The target is a PTS EIIA type-2 domain-containing protein from Lacticaseibacillus. Its binding site combines helices bearing several nonpolar side chains with loops carrying tyrosine, histidine and arginine. The binder is a nanobody, and both chains are numbered sequentially. All structures and binding effects here are predictions; none come from measurements.

Target sequence: MLATYTNLNAISTNQDYSTASTALHAAGTLLERGGFSNPAYTDAILDNYQHNGAYFVIAPGIALPHARPIGVLKSGISILTLKTPLDFGNTANGPADLIVALAATGNNDHLALLSQLVTTLSDRWRYQQLVAAESAAALYQLLE

Starting nanobody, the first running best: EVQLVESGGGLVQAGGSLRLSCVASGIGANLEMAAWYRQPPGNERDWVATIIGDFINYADSVKGRFTVSRDNAKNTLYLQMNSLEPEDTATYYCWDLLRFIWGQGTLVTVSS

In silico complex, binder last:
Amino acid sequence: MLATYTNLNAISTNQDYSTASTALHAAGTLLERGGFSNPAYTDAILDNYQHNGAYFVIAPGIALPHARPIGVLKSGISILTLKTPLDFGNTANGPADLIVALAATGNNDHLALLSQLVTTLSDRWRYQQLVAAESAAALYQLLE
Amino acid sequence: EVQLVESGGGLVQAGGSLRLSCVASGIGANLEMAAWYRQPPGNERDWVATIIGDFINYADSVKGRFTVSRDNAKNTLYLQMNSLEPEDTATYYCWDLLRFIWGQGTLVTVSS
């Protein structure tokens, strides 16, 4: 269950950002507030975007930002939903309004997290429910 | 201690095909989150394809011509490249997205 890999402090709904970098910074800061990482990981996410581009837009509407595991304290995710889908520069999949930042420590529990993430995010009905959630509490209950 | 080794590069005429391999070795090696990038001569590195679990995504320039696959039993990532064009000439790199480890690359040259 994805709920075991996040918490209310790491979830923010119905936000707007003017640039990809500000949205990524927000997603990284949510990981920090959730206790999964420190600010070095947020910097690493932004550096990764600048150097390697938007490969992390994995499906229409969905971005999975991550970085090398510097500043990761424990494995988990932050979840950020946007009122207006944001262009990260992935022309194949287009803009995203569900931003799931991944922090992974590199031990075996990250495989379970990744498996549950893929299962949840590949379901277009689940994607629609997540982006429609009106609060962090409502979104969190969808992950239970 | 995880290492990635690409192979399968070479010289091929336009319209031809090549299959690249990337073998991951070392304790804890896996390719559940992996990508192919390429660096054309004298240019910056470009994204080619990503595989994350069952999500597979391609750059527009290769979609329909390139196919990524993975054999978890062999810890091997493949890139099947069909209908090759001179613009596909590059050193191709395998990238472990969780550990941020790059392979050394394999050169693909597509002649007209």
């Amino acid at each position: 269950m994805l709920a075991t890999y996040t918490n209310l402090n790491a979830i923010s709904t119905n936000q707007d950002y003017s640039t990809a970098s500000t949205a990524l910074h927000a997603a990284g800061t949510l990981l920090e507030r959730g206790g999964f990482s420190n600010p070095a990981y947020t910097d690493a996410i932004l550096d990764n975007y600048q150097h390697n581009g938007a490969y992390f837009v994995i499906a229409p509407g969905i971005a999975l930002p991550h970085a090398r595991p510097i500043g990761v304290l424990k494995s988990g995710i932050s979840i950020l939903t946007l009122k207006t889908p944001l262009d990260f520069g992935n022309t194949a999949n287009g803009p995203a309004d569900l931003i799931v930042a991944l922090a992974a420590t590199g031990n075996n529990d990250h495989l379970a997290l990744l498996s549950q993430l893929v299962t949840t995010l590949s379901d277009r009905w689940r994607y629609q429910q997540l982006v429609a959630a009106e609060s962090a509490a409502a979104l969190y209950q969808l992950l239970e | 201690e995880v290492q990635l080794v690409e192979s399968g590069g070479g010289l091929v005429q336009a319209g031809g095909s090549l299959r690249l391999s990337c073998v991951a070795s070392g304790i804890g090696a896996n390719l559940e989150m992996a990508a192919w990038y390429r660096q054309p001569p004298g240019n910056e590195r470009d994204w080619v394809a990503t595989i994350i679990g069952d999500f597979i995504n391609y750059a527009d320039s290769v979609k329909g011509r390139f196919t990524v696959s993975r054999d978890n039993a062999k810890n091997t990532l493949y890139l099947q490249m069909n209908s090759l064009e001179p613009e596909d000439t590059a050193t191709y790199y395998c990238w472990d997205l969780l550990r941020f480890i790059w392979g050394q690359g394999t050169l693909v040259t597509v002649s007209s």

Each design adds mutations to the running best and is compared with it. Mutated residues always belong to the binder.

Problem: L97 in CDR3 rests against target Y55. Does the L97→Y variant hold the target more tightly?

Solution: Seemingly not; its predicted grip loosens greatly. Tyrosine keeps that contact and hydrogen-bonds with target Y55 and H66, but the binder shifts, losing contacts made by its M33, Y37 and W47. The ring may be too bulky here.

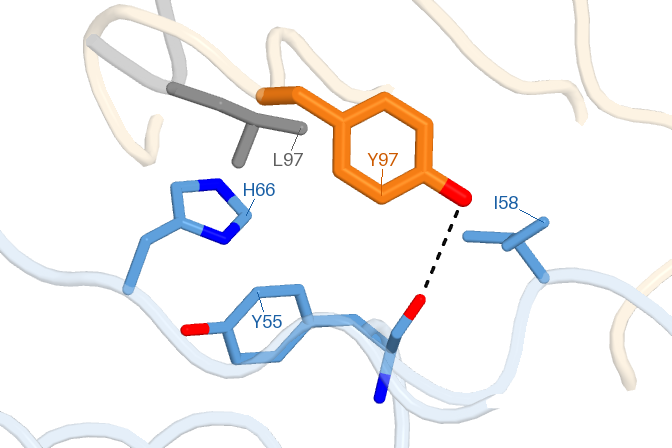
L97→Y beside target Y55, I58 and H66, with the old side chain gray, the new one orange and the target blue. Dashes in these pictures mark polar contacts in a single prediction; the description keeps to bonds found in a majority of the models.

Problem: F100 in CDR3 lies against target N48, H66, A67 and R68. True or false: F100→E would boost affinity.

Solution: False; predicted affinity stays about level, and the mutation is not kept. Glutamate touches only target R68, hydrogen-bonding to its backbone, while binder E32 and D54 gain contacts. These gains, and an acid's fit beside arginine, may offset the missing ring.

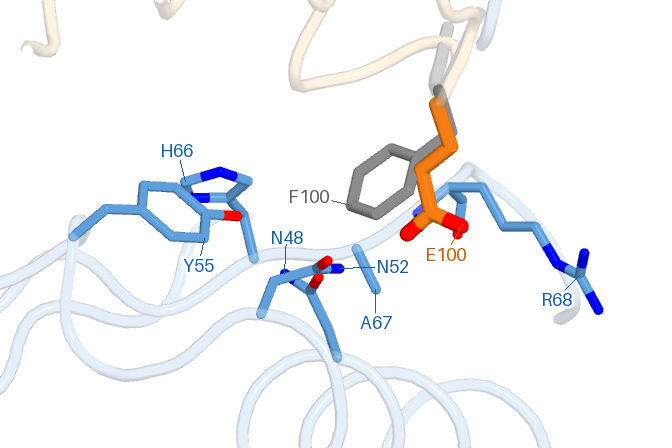
F100→E near target N48, H66, A67 and R68.

Problem: L97 touches target Y55, and F100 covers target N48 and H66 through R68. Does L97→Y with F100→V weaken the interaction?

Solution: Yes, the predicted interaction is far weaker, with no reliable binding arrangement. L97→Y is costly alone, so valine's share is unclear.

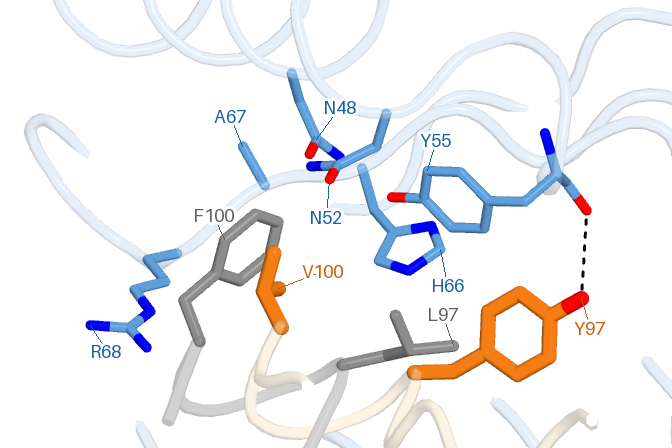
L97→Y and F100→V near target Y55, H66 and R68.

Problem: N30 in CDR1 grazes target H110 and L111, while F55 in CDR2 nestles among target I58, A59, V118, L121 and S122. Does N30→Q with F55→L give a tighter hold?

Solution: Seemingly not; the modelled hold is much looser. Q30 makes no lasting contact, and L55 reaches only target I58 and S122. Leucine probably underfills this hydrophobic patch, though either mutation could be responsible.

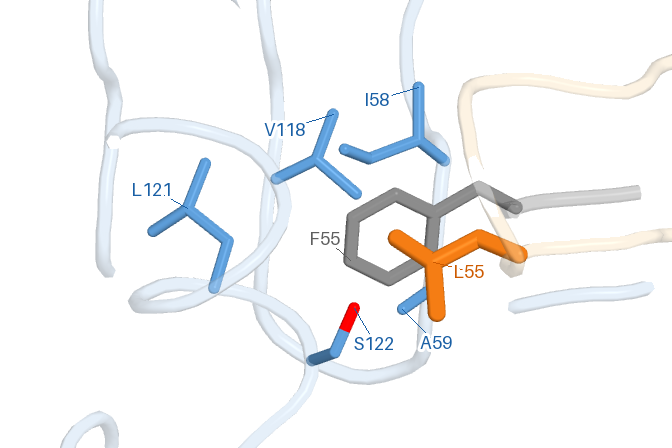
F55→L among target I58, A59, V118, L121 and S122.

Problem: F100's ring spans target N48, H66, A67 and R68. True or false: F100→N would raise affinity.

Solution: False; computed affinity falls sharply, and the binder cannot be placed with confidence. Asparagine perhaps fails because it offers neither phenylalanine's surface nor glutamate's reach and charge.

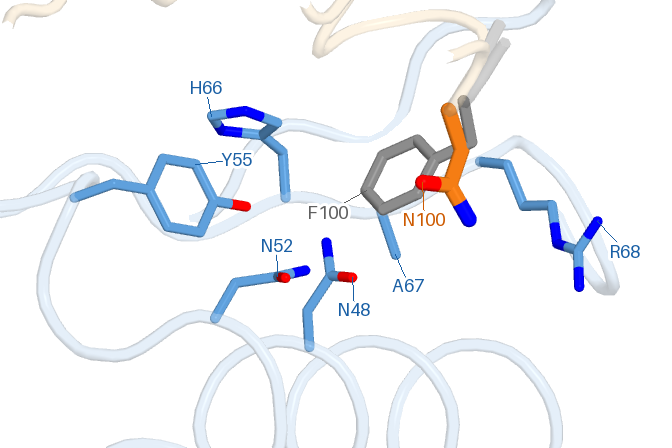
F100→N near target N48, H66, A67 and R68.

Problem: N57 in CDR2 touches target I58 and hydrogen-bonds to its backbone and to target N93. F100 sits against target N48 and H66 through R68. Does N57→D with F100→M weaken the interaction?

Solution: Yes, severely, according to the prediction, which yields no dependable complex. Aspartate lacks the amide hydrogen-bond donor and methionine the flat ring, but their effects cannot be separated.

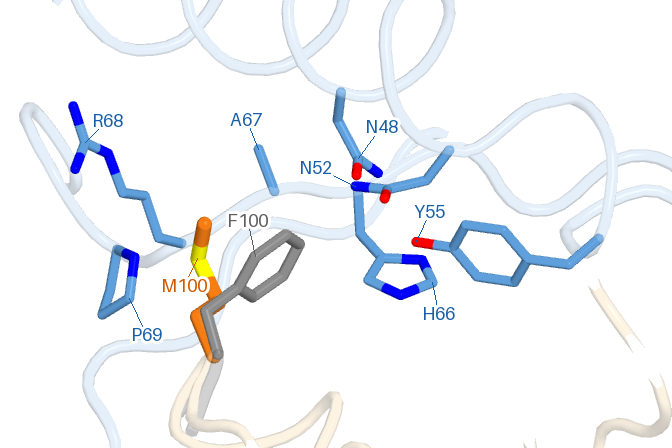
F100→M, overlaid on the earlier design's pose, near target N48, H66, A67 and R68.

Problem: F55 occupies the patch around target I58, V118 and L121, and L98 in CDR3 leans on target H110. Does the variant with F55→W and L98→D hold on more tightly?

Solution: Seemingly yes; its predicted grip tightens, making it the running best. W55 contacts target I58, V118 and L121 and hydrogen-bonds to S122, while D98 hydrogen-bonds to target H110. Tryptophan plausibly suits a greasy patch with a polar edge, and aspartate suits histidine, but neither earns sole credit.

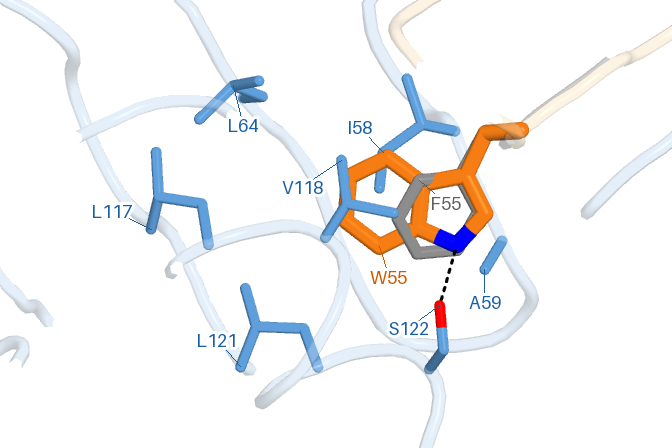
F55→W among target I58, V118, L121 and S122.

Problem: M33 in CDR1 contacts target H66, L102 and L114, and F100 meets target N48 and H66 through R68. True or false: M33→E with F100→W would boost affinity.

Solution: False; predicted affinity goes down. W100 keeps the ring's contacts and adds a backbone hydrogen bond to target R68. E33 hydrogen-bonds to target H110 and touches L111 and L114, but leaves H66 and L102. A charge in methionine's largely nonpolar niche may be the cost, though tryptophan could contribute.

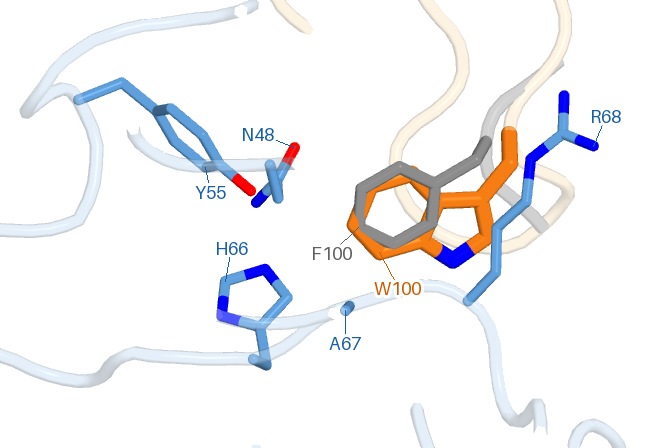
F100→W beside target N48, H66, A67 and R68.

Problem: G53 in CDR2 has no consistent contact with the target. Does G53→N weaken the interaction?

Solution: No, the modelled interaction tightens, and this becomes the running best. Asparagine settles against target S115 and V118, and binder I52 gains target I58 and V118. Filling the space beside this helix apparently outweighs contacts lost by binder M33, Y37 and W47.

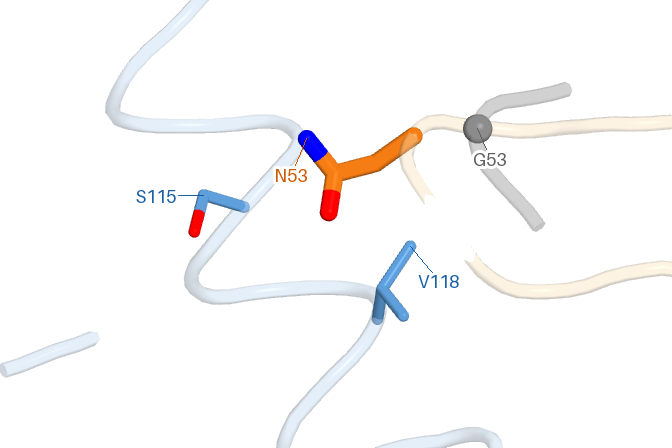
G53→N beside target S115 and V118.

Problem: E32 in CDR1 touches target L111. L97 touches target Y55 and makes a backbone hydrogen bond to target H66. Does E32→M with L97→Y give a firmer grip?

Solution: Seemingly not; the computed grip slackens greatly. Both positions keep their contacts, and Y97 adds a hydrogen bond to target Y55's backbone. Yet the binder moves, and its M33 leaves target H66. The echo of L97→Y alone suggests tyrosine is responsible, though methionine is not cleared.

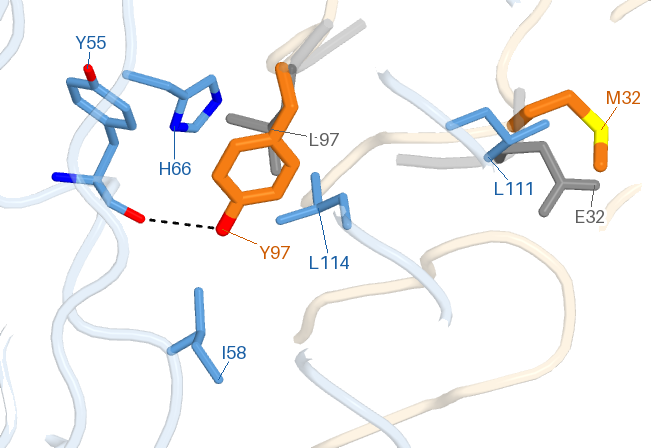
E32→M and L97→Y near target Y55, H66 and L111.

Problem: G28 in CDR1 brushes target N108, and E32 rests on target L111. True or false: G28→P with E32→D would increase affinity.

Solution: False; expected affinity drops steeply. D32 still touches target L111, but P28 has no stable contact. Binder N30 loses its hydrogen bond to target N108, and binder N53 leaves target S115 and V118. Rigid proline or the shorter acid may distort the loop.

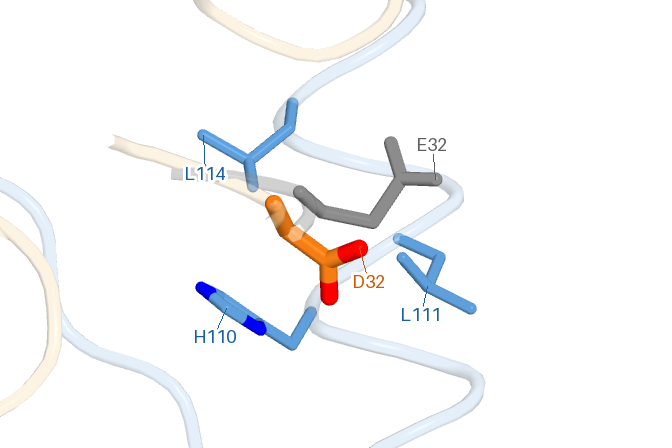
E32→D near target H110, L111 and L114.

Problem: M33 now lies against target H66 and L114. Does M33→A weaken the interaction?

Solution: Yes, the predicted weakening is large. Alanine only skims target L111 and L114, the binder repositions, and its N53 loses target S115. Methionine's long nonpolar chain probably seats the binder in a way a methyl group cannot.

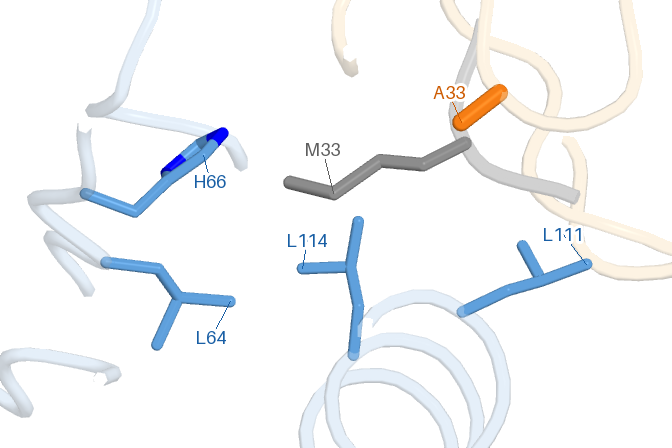
M33→A near target L64, H66, L111 and L114.

Problem: N30 hydrogen-bonds to target N108, and E32 contacts target L111. Does the variant with N30→D and E32→K hold on more tightly?

Solution: Seemingly not; predicted binding is far weaker, and no trustworthy arrangement emerges. Removing a hydrogen-bond donor or reversing a charge could matter, but there are no dependable contacts to show which.

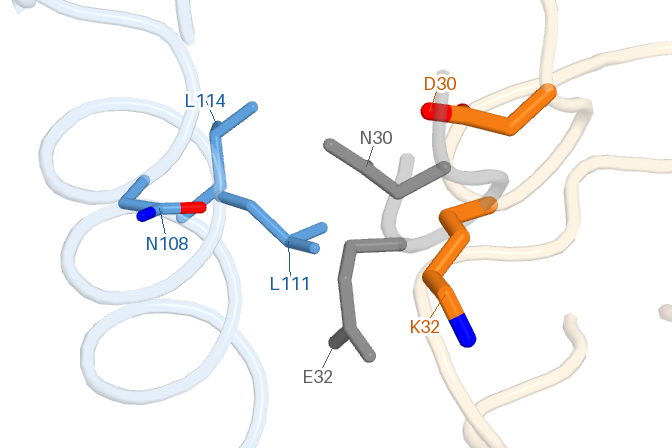
N30→D and E32→K near target N108, L111 and L114.

Problem: N53 touches target S115 and V118, while R99 in CDR3 makes a backbone hydrogen bond to target R68. True or false: N53→R with R99→D would boost affinity.

Solution: True, predicted affinity goes up, giving a new running best. R53 lies along target L114 and V118 and hydrogen-bonds to S115. D99 keeps the backbone bond and adds a salt bridge with target R68. Longer reach along the helix and attraction replacing like charges could both help; neither is tested alone.

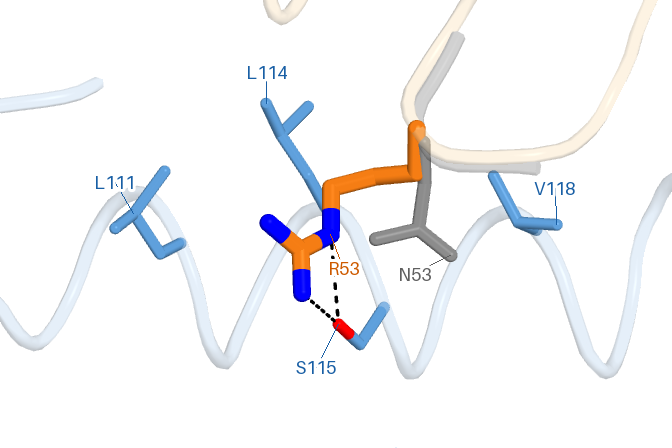
N53→R beside target L111, L114, S115 and V118.

Problem: M33 sits between target H66 and L114. Does M33→Q weaken the interaction?

Solution: Yes, the computed interaction is much weaker. Glutamine instead hydrogen-bonds to target H110 and touches L111. The binder shifts, and its R53 loses target L114 and S115. Since glutamine is about methionine's size, nonpolar character seems to matter as well as length.

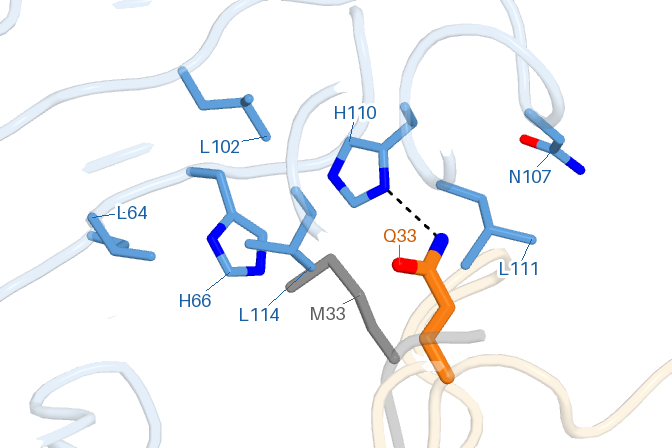
M33→Q near target H66, H110, L111 and L114.

The overall best carries G53→R (by way of asparagine), F55→W, L98→D and R99→D. It is predicted to bind far better than the starting nanobody, with a confidently modelled interface.

Its sequence: EVQLVESGGGLVQAGGSLRLSCVASGIGANLEMAAWYRQPPGNERDWVATIIRDWINYADSVKGRFTVSRDNAKNTLYLQMNSLEPEDTATYYCWDLDDFIWGQGTLVTVSS

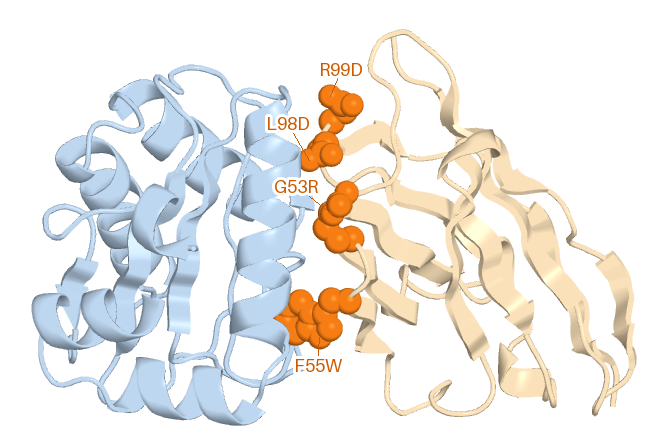
The whole final complex, with the target pale blue, the binder pale orange and side chains differing from the start as orange spheres.

Against this target, the predictions favor hydrophobic anchors bordered by matching polar groups. The anchors are methionine at binder position 33, against target H66 and L114, and a large aromatic at 55, against target I58, V118 and L121. They also favor a side chain at 53 that reaches target S115 and V118, and aspartates at 98 and 99 facing target H110 and R68, although those acids each arrive with another mutation. Binder N57 retains its hydrogen bond to target I58, and position 100 accepts phenylalanine or glutamate.

The predictions disfavor small or polar residues at 33, tyrosine at 97 and asparagine at 100. Every paired change involving CDR1 positions 28, 30 or 32 also fares poorly. An added hydrogen bond appears to be a poor trade when it comes with moving the binder off its other contacts.